The residue that catches the eye at this site is a tryptophan on a strand near the end of the target chain, with a glycine before it and a glutamate after it. Around it, neighboring strands show a mix of aromatics, histidines and several acids. The target is the Regulator of ribonuclease activity B domain-containing protein from Solimonas, and the binder is a nanobody. Every gain or loss in binding below is a computed verdict, based on how a structure prediction model scored the interface, and the structures are computed too; none of it is measured.

Target sequence: MSEEATLEGEHREREQNRLAVEALEDNGDDLATPREIDHFIYFDDLDGLTRFEQQVQGLGFRLRHHVETEQGRPGLQVYRIDIPSLERIDEVTLPLYRAALACGGQYDGWESQVVE

Starting nanobody, the first template: QVQLQESGGGLVMTGGSLRLSCAVSGRTSGIYVMAWFRQAPGKEREFVSGMNLFRGLTYSADSVKDRFTISRDKTKNTVYLQMNSLKPEDTAVYYCAADVRFGHGGISRLSAYYYWGQGTQVTVSS

Predicted starting complex, target first:
């Protein structure tokens, strides 16, 4: 993975984060209350999944579910308590994005219950 | 505004198969997650398998992941649970559940679901 391709991917992730934060705000979220935020990652194989899970556990993420795509790709849903503000969310998701790439996976984004 | 109706339950021998269906009617746009739960006599309702419809993800409890497969038919607003290699321990009432928001704590939590079906009985005999 070239440095240029990685930076392009990270720019796309920042843009997706902005859209997700806007969606929370549009639904009444204060964007300031800590809550569990779930993240979704898919992998080419179980070895990459295992490496990723162990790596992000060191960052404080916990496993919620092992998942599969409809096509049978293995994946993880992991969570951590974070604040989904514009100022903070990139610092939460970009380490996961990078870890996913390093482990032969694809970071697909995050979800949060609306907190008013 | 959303109604769920399960079907496909019945009596089956150990090792057999059943396919449950959950028909969704009413205001179906915006349903984000759907899941199957089950409740055996004297036990709490437990997660079996679910689908995040927005992301196209499937989830299964460890006890069933090698035997049960959740799927959907977008054109019929129907979610299915294919249950293979059935065991007496699978005997339960199976409920379909849905929500328009992905709830706190993820797809396996009961509190994530606002809409529920009436349930369908599955009985696995030895």
């Amino acid at each position: 993975m070239s440095e240029e391709a990685t930076l392009e991917g990270e720019h796309r992730e920042r843009e997706q984060n902005r859209l997700a934060v806007e969606a929370l705000e549009d639904n009444g979220d204060d964007l300031a209350t800590p809550r569990e935020i779930d993240h979704f990652i898919y992998f080419d194989d179980l070895d990459g999944l295992t490496r990723f899970e162990q790596q992000v556990q060191g960052l404080g993420f916990r496993l919620r579910h092992h998942v599969e795509t409809e096509q049978g790709r293995p994946g993880l849903q992991v969570y951590r308590i974070d604040i989904p503000s514009l100022e903070r969310i990139d610092e939460v998701t970009l380490p996961l994005y990078r870890a996913a790439l390093a482990c032969g996976g694809q970071y697909d984004g995050w979800e949060s219950q609306v907190v008013e | 505004q959303v109604q769920l109706q399960e079907s496909g339950g019945g009596l089956v021998m150990t090792g057999g198969s059943l396919r449950l269906s959950c028909a969704v009617s009413g205001r179906t746009s915006g349903i984000y997650v759907m899941a199957w739960f089950r409740q055996a006599p004297g036990k709490e309702r437990e997660f079996v398998s679910g689908m995040n419809l927005f992301r196209g993800l499937t989830y299964s409890a460890d006890s069933v992941k090698d035997r049960f497969t959740i799927s959907r038919d977008k054109t019929k607003n129907t979610v299915y649970l294919q249950m293979n290699s059935l065991k007496p321990e699978d005997t339960a009432v199976y409920y379909c559940a849905a929500d328009v928001r992905f709830g706190h704590g993820g797809i396996s939590r009961l509190s994530a679901y606002y809409y529920w079906g009436q349930g369908t009985q599955v009985t696995v005999s030895s």

Residues are counted straight along each chain, not in an antibody numbering scheme. That puts the tryptophan at W110, between G109 and E111, with D38, F40, Y42, H65, E68, E70 and D108 also in the neighborhood. The starting nanobody has no reliable predicted placement on the target, so its first contacts can't be read.

### Mutant 1: N52D with G56A

Both mutations are in CDR2. N52D turns a neutral amide into an acid, and G56A adds a methyl group to a glycine. What N52 and G56 touch in the template is unknown, because the model doesn't settle on a pose.

In this model, N52D plus G56A appears to leave the binder worse at binding the target, so the template stays as it is. The mutant has no dependable pose either, so the contacts explain nothing. A new negative charge could be unwelcome near so many target acids, but that is an inference, and the two mutations aren't separated.

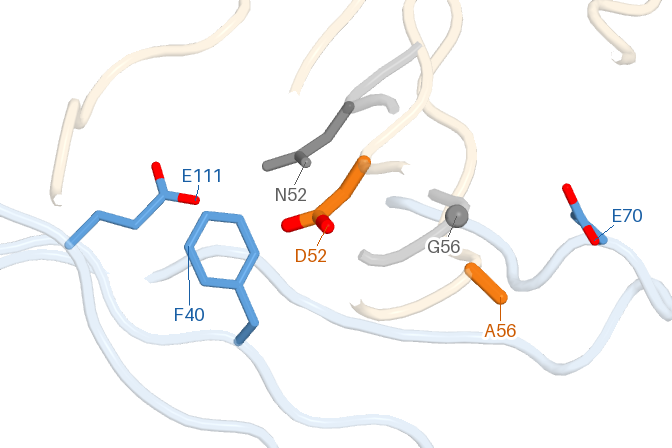
Close-up of N52D and G56A, with the old side chains in gray, the new ones in orange and target residues F40, E70 and E111 in blue. Only one of the repeated predictions is pictured each time, with dashes for its possible hydrogen bonds; a bond that most other predictions lack is treated as absent in the text.

### Mutant 2: S108R

This is a single mutation in CDR3, swapping a small polar serine for a long, positively charged arginine. The serine's contacts are again unreadable.

Introducing S108R is predicted to leave binding to the target about where it was, and the template isn't replaced. No trustworthy pose appears, so there is no telling whether R108 reaches the target at all.

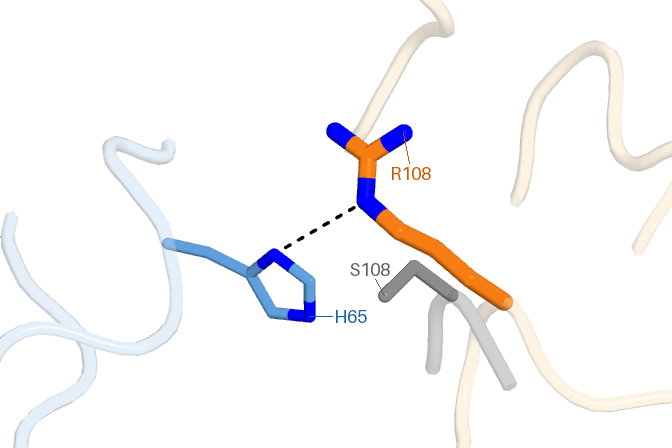
Close-up of S108R, with target residue H65 drawn.

### Mutant 3: T58D with H104R

T58D puts an acid at the far end of CDR2, and H104R puts a full positive charge in CDR3. Neither T58 nor H104 has a readable contact in the template.

Predicted binding to the target is what is examined for the T58D and H104R variant, and the result is a loss relative to the running best. The template carries on unchanged. With no firm pose before or after, the blame can't be divided between the two positions.

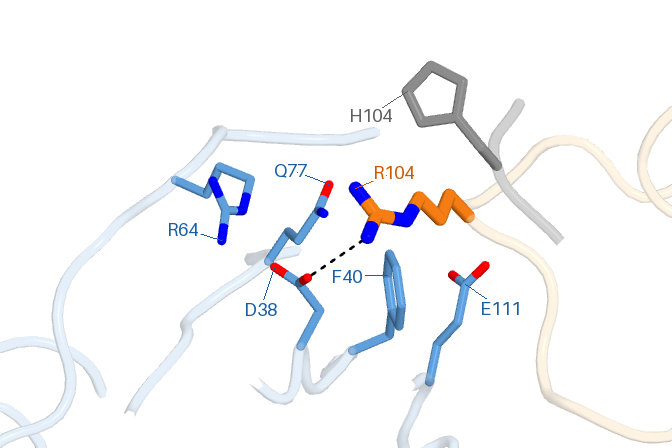
Close-up of H104R, with the old binder laid onto the new pose and target residues D38, F40, R64, Q77 and E111 drawn.

### Mutant 4: T58R

Here is position 58 again, this time alone and with the opposite charge. T58 is a short, neutral side chain whose contacts in the template are still unknown.

Swapping in T58R is predicted to leave the nanobody a far stronger binder of the target, and it becomes the new template. A confident pose now appears. R58 forms a salt bridge with the target's E68, packs against E68 and E70, and shares a backbone-to-backbone hydrogen bond with E68. A positive side chain beside two acids is the likely reason, and since nothing else changes, the predicted gain belongs to this mutation.

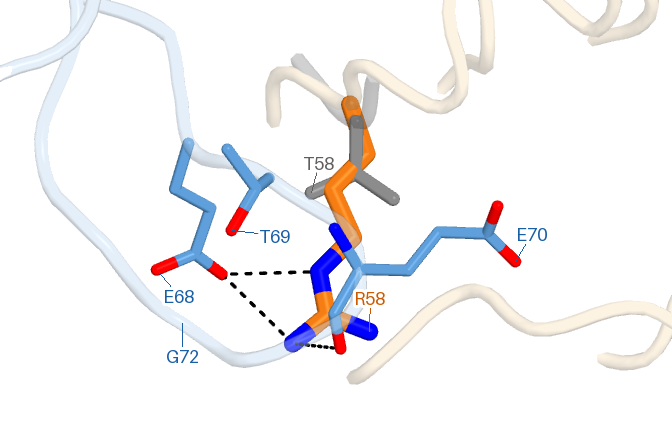
Close-up of T58R, with target residues E68, T69, E70 and G72 drawn.

### Mutant 5: G56A with G106R

G56A returns, now on the R58 template, joined by G106R in CDR3. With a pose to read, G56 turns out to share a backbone-to-backbone hydrogen bond with the target's E70. G106 only grazes R64 and H65.

In this model, G56A plus G106R appears to leave the binder much worse at binding the target, so the template is kept. A56 keeps the backbone bond and adds some packing on E70. R106 finds a salt bridge with E36 but also lies close to R64, another positive charge. The whole pose shifts, costing M51's packing on E70, the salt bridge from R72 to E70 and G105's backbone hydrogen bond to Q77. Repulsion between the two arginines may contribute, though the pairing leaves that open.

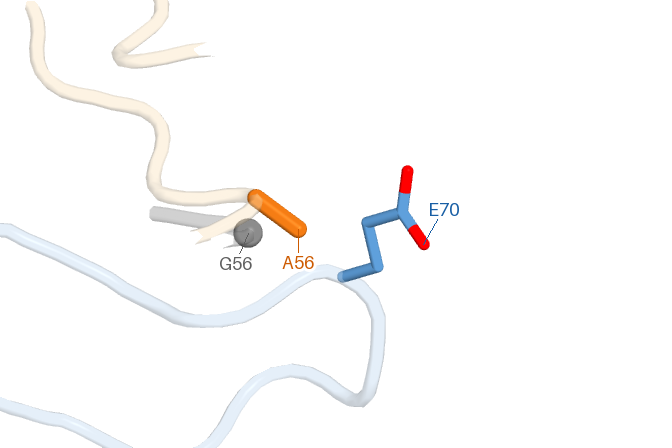
Close-up of G56A, with target residue E70 drawn.

### Mutant 6: N52R with G105P

N52, in CDR2, hydrogen-bonds to the target's E111, and G105, in CDR3, uses its backbone to hydrogen-bond to Q77. The mutations make the first a large cation and the second a rigid proline.

Introducing N52R and G105P together is predicted to lower binding to the target by a wide margin, and the template stands. The confident pose disappears, so there are no new contacts to read. On paper an arginine near E111 sounds attractive, but the model gives no sign of that pairing, and either mutation could be the culprit.

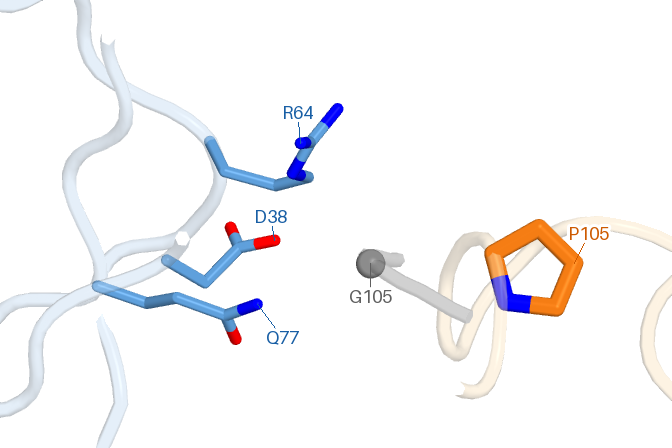
Close-up of G105P, with the variant laid onto the earlier design's pose and target residues D38, R64 and Q77 drawn.

### Mutant 7: M51Y

This one is a single mutation in CDR2. M51 packs on the target's E70, and tyrosine replaces its flexible side chain with a bulkier aromatic ring carrying a hydroxyl.

Predicted binding to the target is what is examined for M51Y, and the result is a large loss relative to the running best. The template doesn't move. Oddly, Y51 still packs on E70 and even adds a hydrogen bond to it. The listed contacts don't explain the drop, which is a useful reminder that an extra hydrogen bond doesn't guarantee a better interface.

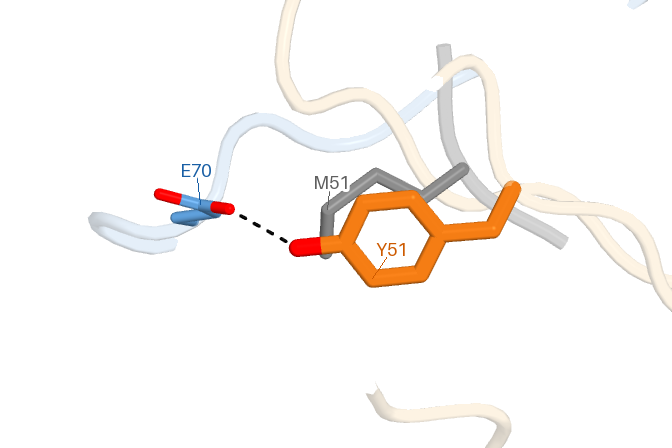
Close-up of M51Y, with target residue E70 drawn.

### Mutant 8: R55V with G106N

R55 is the busiest residue in CDR2. It packs on the target's F40 and E111, forms salt bridges with D108 and E111, and hydrogen-bonds to the backbone of D108 and W110. G106 still has only marginal contact with R64 and H65. The mutations put a short, greasy valine at 55 and an asparagine at 106.

Swapping in R55V and G106N is predicted to leave the nanobody a far weaker binder of the target, so the template survives. The confident pose is gone. Valine can't form R55's salt bridges, which probably matters, although G106N changes at the same time.

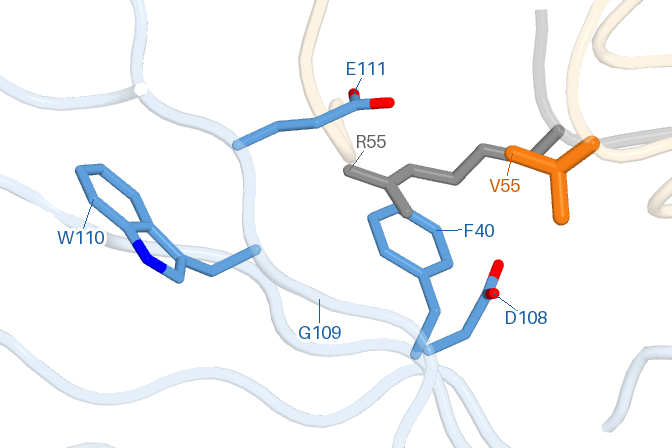
Close-up of R55V, with the variant laid onto the earlier design's pose and target residues F40, D108, G109, W110 and E111 drawn.

### Mutant 9: G106Y with S111E

Both mutations are in CDR3. G106 barely meets R64 and H65, and the binder's own S111 (not to be confused with the target's E111) has no steady contact with the target.

In this model, G106Y plus S111E appears to leave the binder better at binding the target, and the pair is carried forward as the new template. Y106 now packs on R64, while the binder's new E111 still has no steady partner. An aromatic ring offers R64 a surface that glycine lacks, so Y106 is the easier one to rationalize, but the two aren't tested apart.

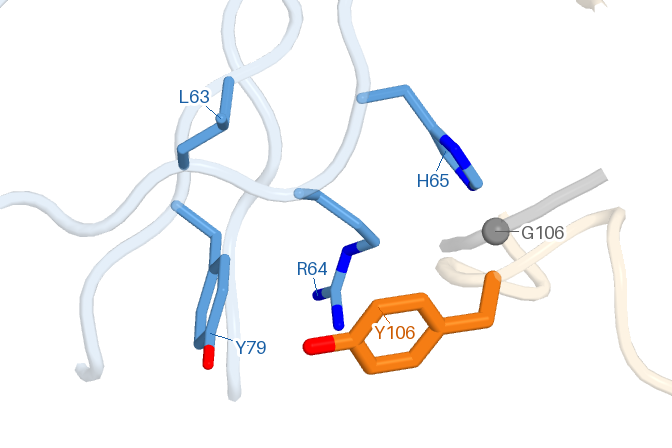
Close-up of G106Y, with target residues L63, R64, H65 and Y79 drawn.

### Mutant 10: G105P with S108D

G105P is back, now beside Y106 and paired with S108D. G105 makes its backbone hydrogen bond to Q77, and S108 just reaches H65.

Introducing G105P and S108D is predicted to raise binding to the target, and both join the template. P105 packs on R64 and Q113, and its backbone hydrogen-bonds to H65 instead of Q77. The binder's D108 packs on H65. Elsewhere, Y106 gains a hydrogen bond to R64, N52 one to E111, and R55 packs on G109, while I107 gives up its backbone bond to H65. An acid next to a histidine is plausible chemistry, but the credit stays shared.

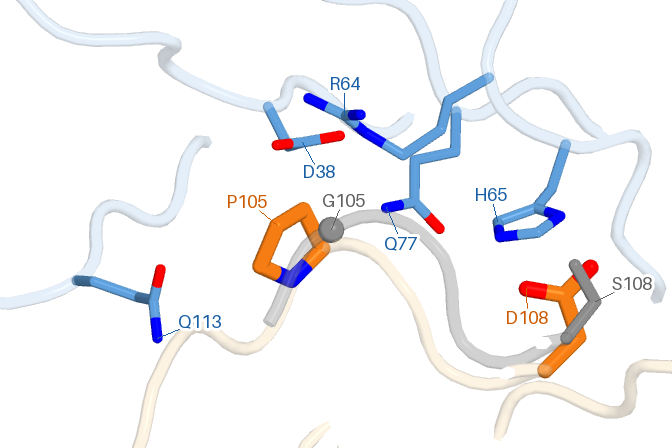
Close-up of G105P and S108D, with target residues D38, R64, H65, Q77 and Q113 drawn.

### Mutant 11: G56P with L57W

G56 holds its backbone-to-backbone bond with E70. Next to it, L57 packs into a greasy patch made by the target's F40, Y42, V67 and T69. The mutations bring in a rigid proline and a much larger tryptophan.

Predicted binding to the target is what is examined for G56P plus L57W, and the result is a large loss relative to the running best; the template is retained. P56 keeps the bond and packs on E70, and W57 keeps F40, Y42 and V67 but not T69. R58 and R55 pick up some new contacts, yet R55 loses its salt bridge with the target's D108, and Y59 loses its packing on V67 and its hydrogen bond to Q77. Tryptophan's bulk may be disturbing its neighbors, though proline could be doing so too.

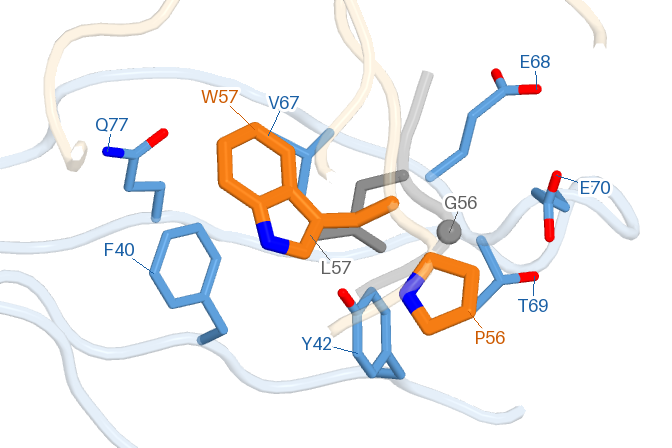
Close-up of G56P and L57W, with target residues F40, Y42, V67, E68, T69, E70 and Q77 drawn.

### Mutant 12: M51N with Y106I

M51 packs on E70, and Y106 both packs on and hydrogen-bonds to R64. The mutations make the first small and polar and the second purely aliphatic.

Swapping in M51N and Y106I is predicted to leave the nanobody a weaker binder of the target, and the template remains. N51 hydrogen-bonds to E70 in place of the packing. I106 still packs on R64 but can't hydrogen-bond through its side chain, which is one likely cost. CDR3 also rearranges: F102 leaves E111, and P105 trades R64 for D38.

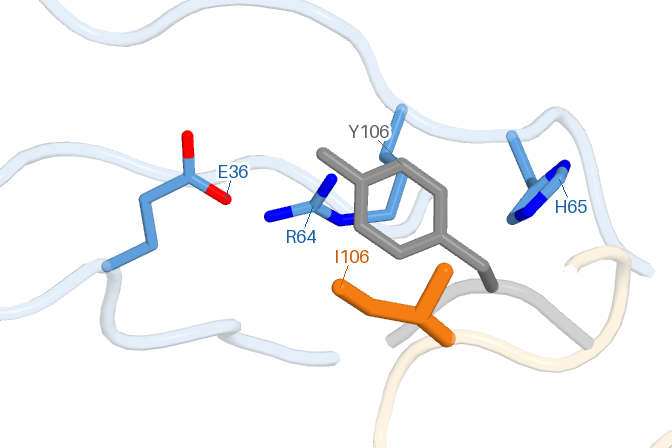
Close-up of Y106I, with target residues E36, R64 and H65 drawn.

### Mutant 13: F54L with G56A

F54, in CDR2, only brushes the target's E111, and G56 still pairs backbone to backbone with E70. F54L removes an aromatic ring; G56A is the familiar added methyl.

In this model, F54L plus G56A appears to leave the binder worse at binding the target, so the template holds. L54 has no steady contact, and A56 keeps its bond and packs on E70. N52 loses its hydrogen bond to E111 and R55 its packing on G109, though R55 gains a bond to the backbone of D108. Those losses fit the result without showing which mutation causes them.

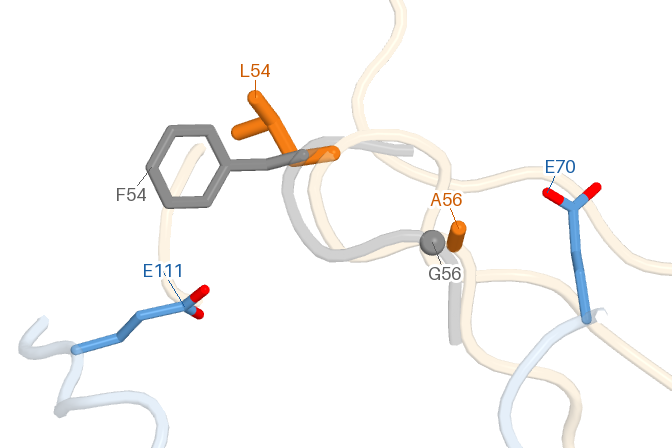
Close-up of F54L and G56A, with target residues E70 and E111 drawn.

### Mutant 14: R55F with H104S

R55 packs on F40, G109 and E111, forms salt bridges with the target's D108 and E111, and hydrogen-bonds to the backbone of W110. H104, in CDR3, hardly meets Q113. The mutations are a neutral aromatic and a small serine.

Introducing R55F and H104S is predicted to lower binding to the target sharply, and the template is unchanged. F55 packs on F40, D108, G109 and E111, so plenty of surface contact remains, but the salt bridges and the bond to W110 are gone. Loss of charge is the likely problem, with the caveat that H104S comes along.

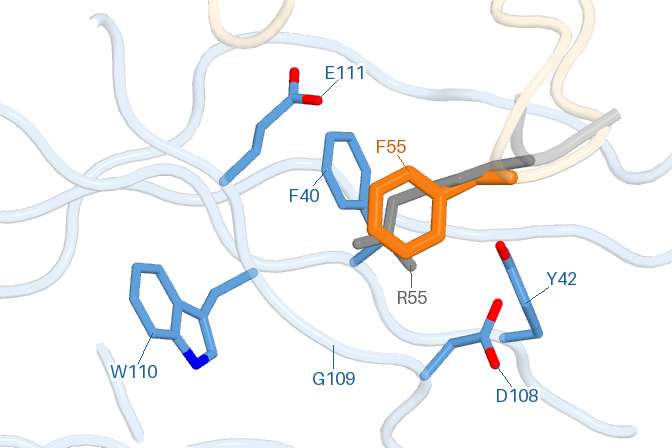
Close-up of R55F, with target residues F40, Y42, D108, G109, W110 and E111 drawn.

### Mutant 15: P105L

This is a single mutation in CDR3. P105 packs on R64 and Q113 and uses its backbone to hydrogen-bond to H65. Leucine is also greasy, but more flexible.

Predicted binding to the target is what is examined for P105L, and the result is a loss relative to the running best, so the template isn't replaced. L105 makes only glancing contact with R64, H65 and Q77, and N52's bond to E111 and R55's packing on G109 also vanish. Since both side chains are nonpolar, proline's rigidity is a reasonable guess for what is missed.

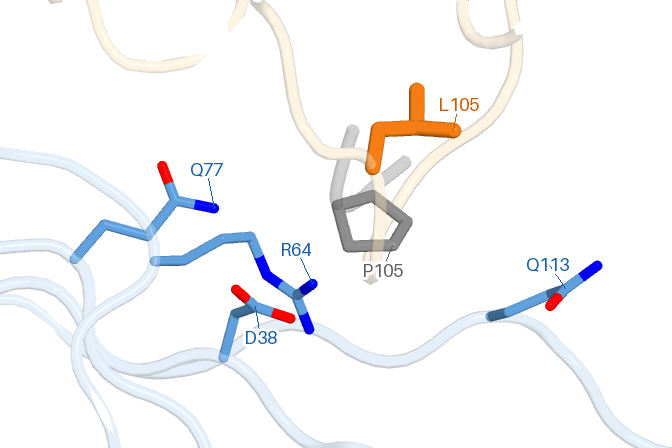
Close-up of P105L, with target residues D38, R64, Q77 and Q113 drawn.

### Where the template ends up

The best predicted design is the one from mutant 10, carrying T58R, G105P, G106Y, S108D and S111E. It is modelled as a far stronger binder than the starting nanobody.

Final nanobody: QVQLQESGGGLVMTGGSLRLSCAVSGRTSGIYVMAWFRQAPGKEREFVSGMNLFRGLRYSADSVKDRFTISRDKTKNTVYLQMNSLKPEDTAVYYCAADVRFGHPYIDRLEAYYYWGQGTQVTVSS

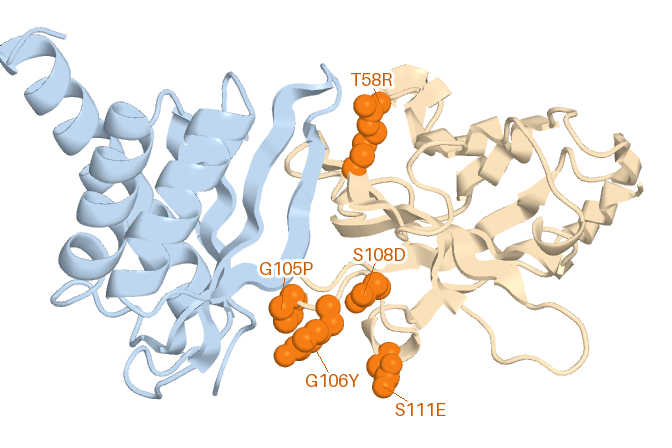
The whole final complex, with the target in pale blue, the binder in pale orange and the side chains that differ from the start shown as orange spheres.

### What this target wants from a binder

The predictions favor positive charge from CDR2 against the target's acids. R58 beside E68 and E70 is the clearest case, since T58R is tested alone. R55, facing D108 and E111, looks just as important: valine and phenylalanine both come with large predicted losses, though each has a partner mutation.

Between those arginines, the predictions favor keeping L57 as a medium-sized greasy side chain over F40, Y42 and V67, and leaving G56 alone. Alanine and proline at 56 only ever appear in losing pairs, so that advice is tentative. M51 is best kept: tyrosine alone is costly, and asparagine loses in company. N52 suits its place near E111, with aspartate and arginine both losing in pairs.

In CDR3, the predictions favor a tyrosine at 106, which can both pack on and hydrogen-bond to R64. Arginine, asparagine and isoleucine there all sit in losing pairs. Proline at 105 beats leucine in a clean comparison, but it loses alongside N52R, so its surroundings may matter. The value of D108 near H65 remains unresolved.

What to avoid, then, is trading R55's charge for grease, crowding the G56 and L57 stretch, or judging a mutation by its new contacts alone, as M51Y shows.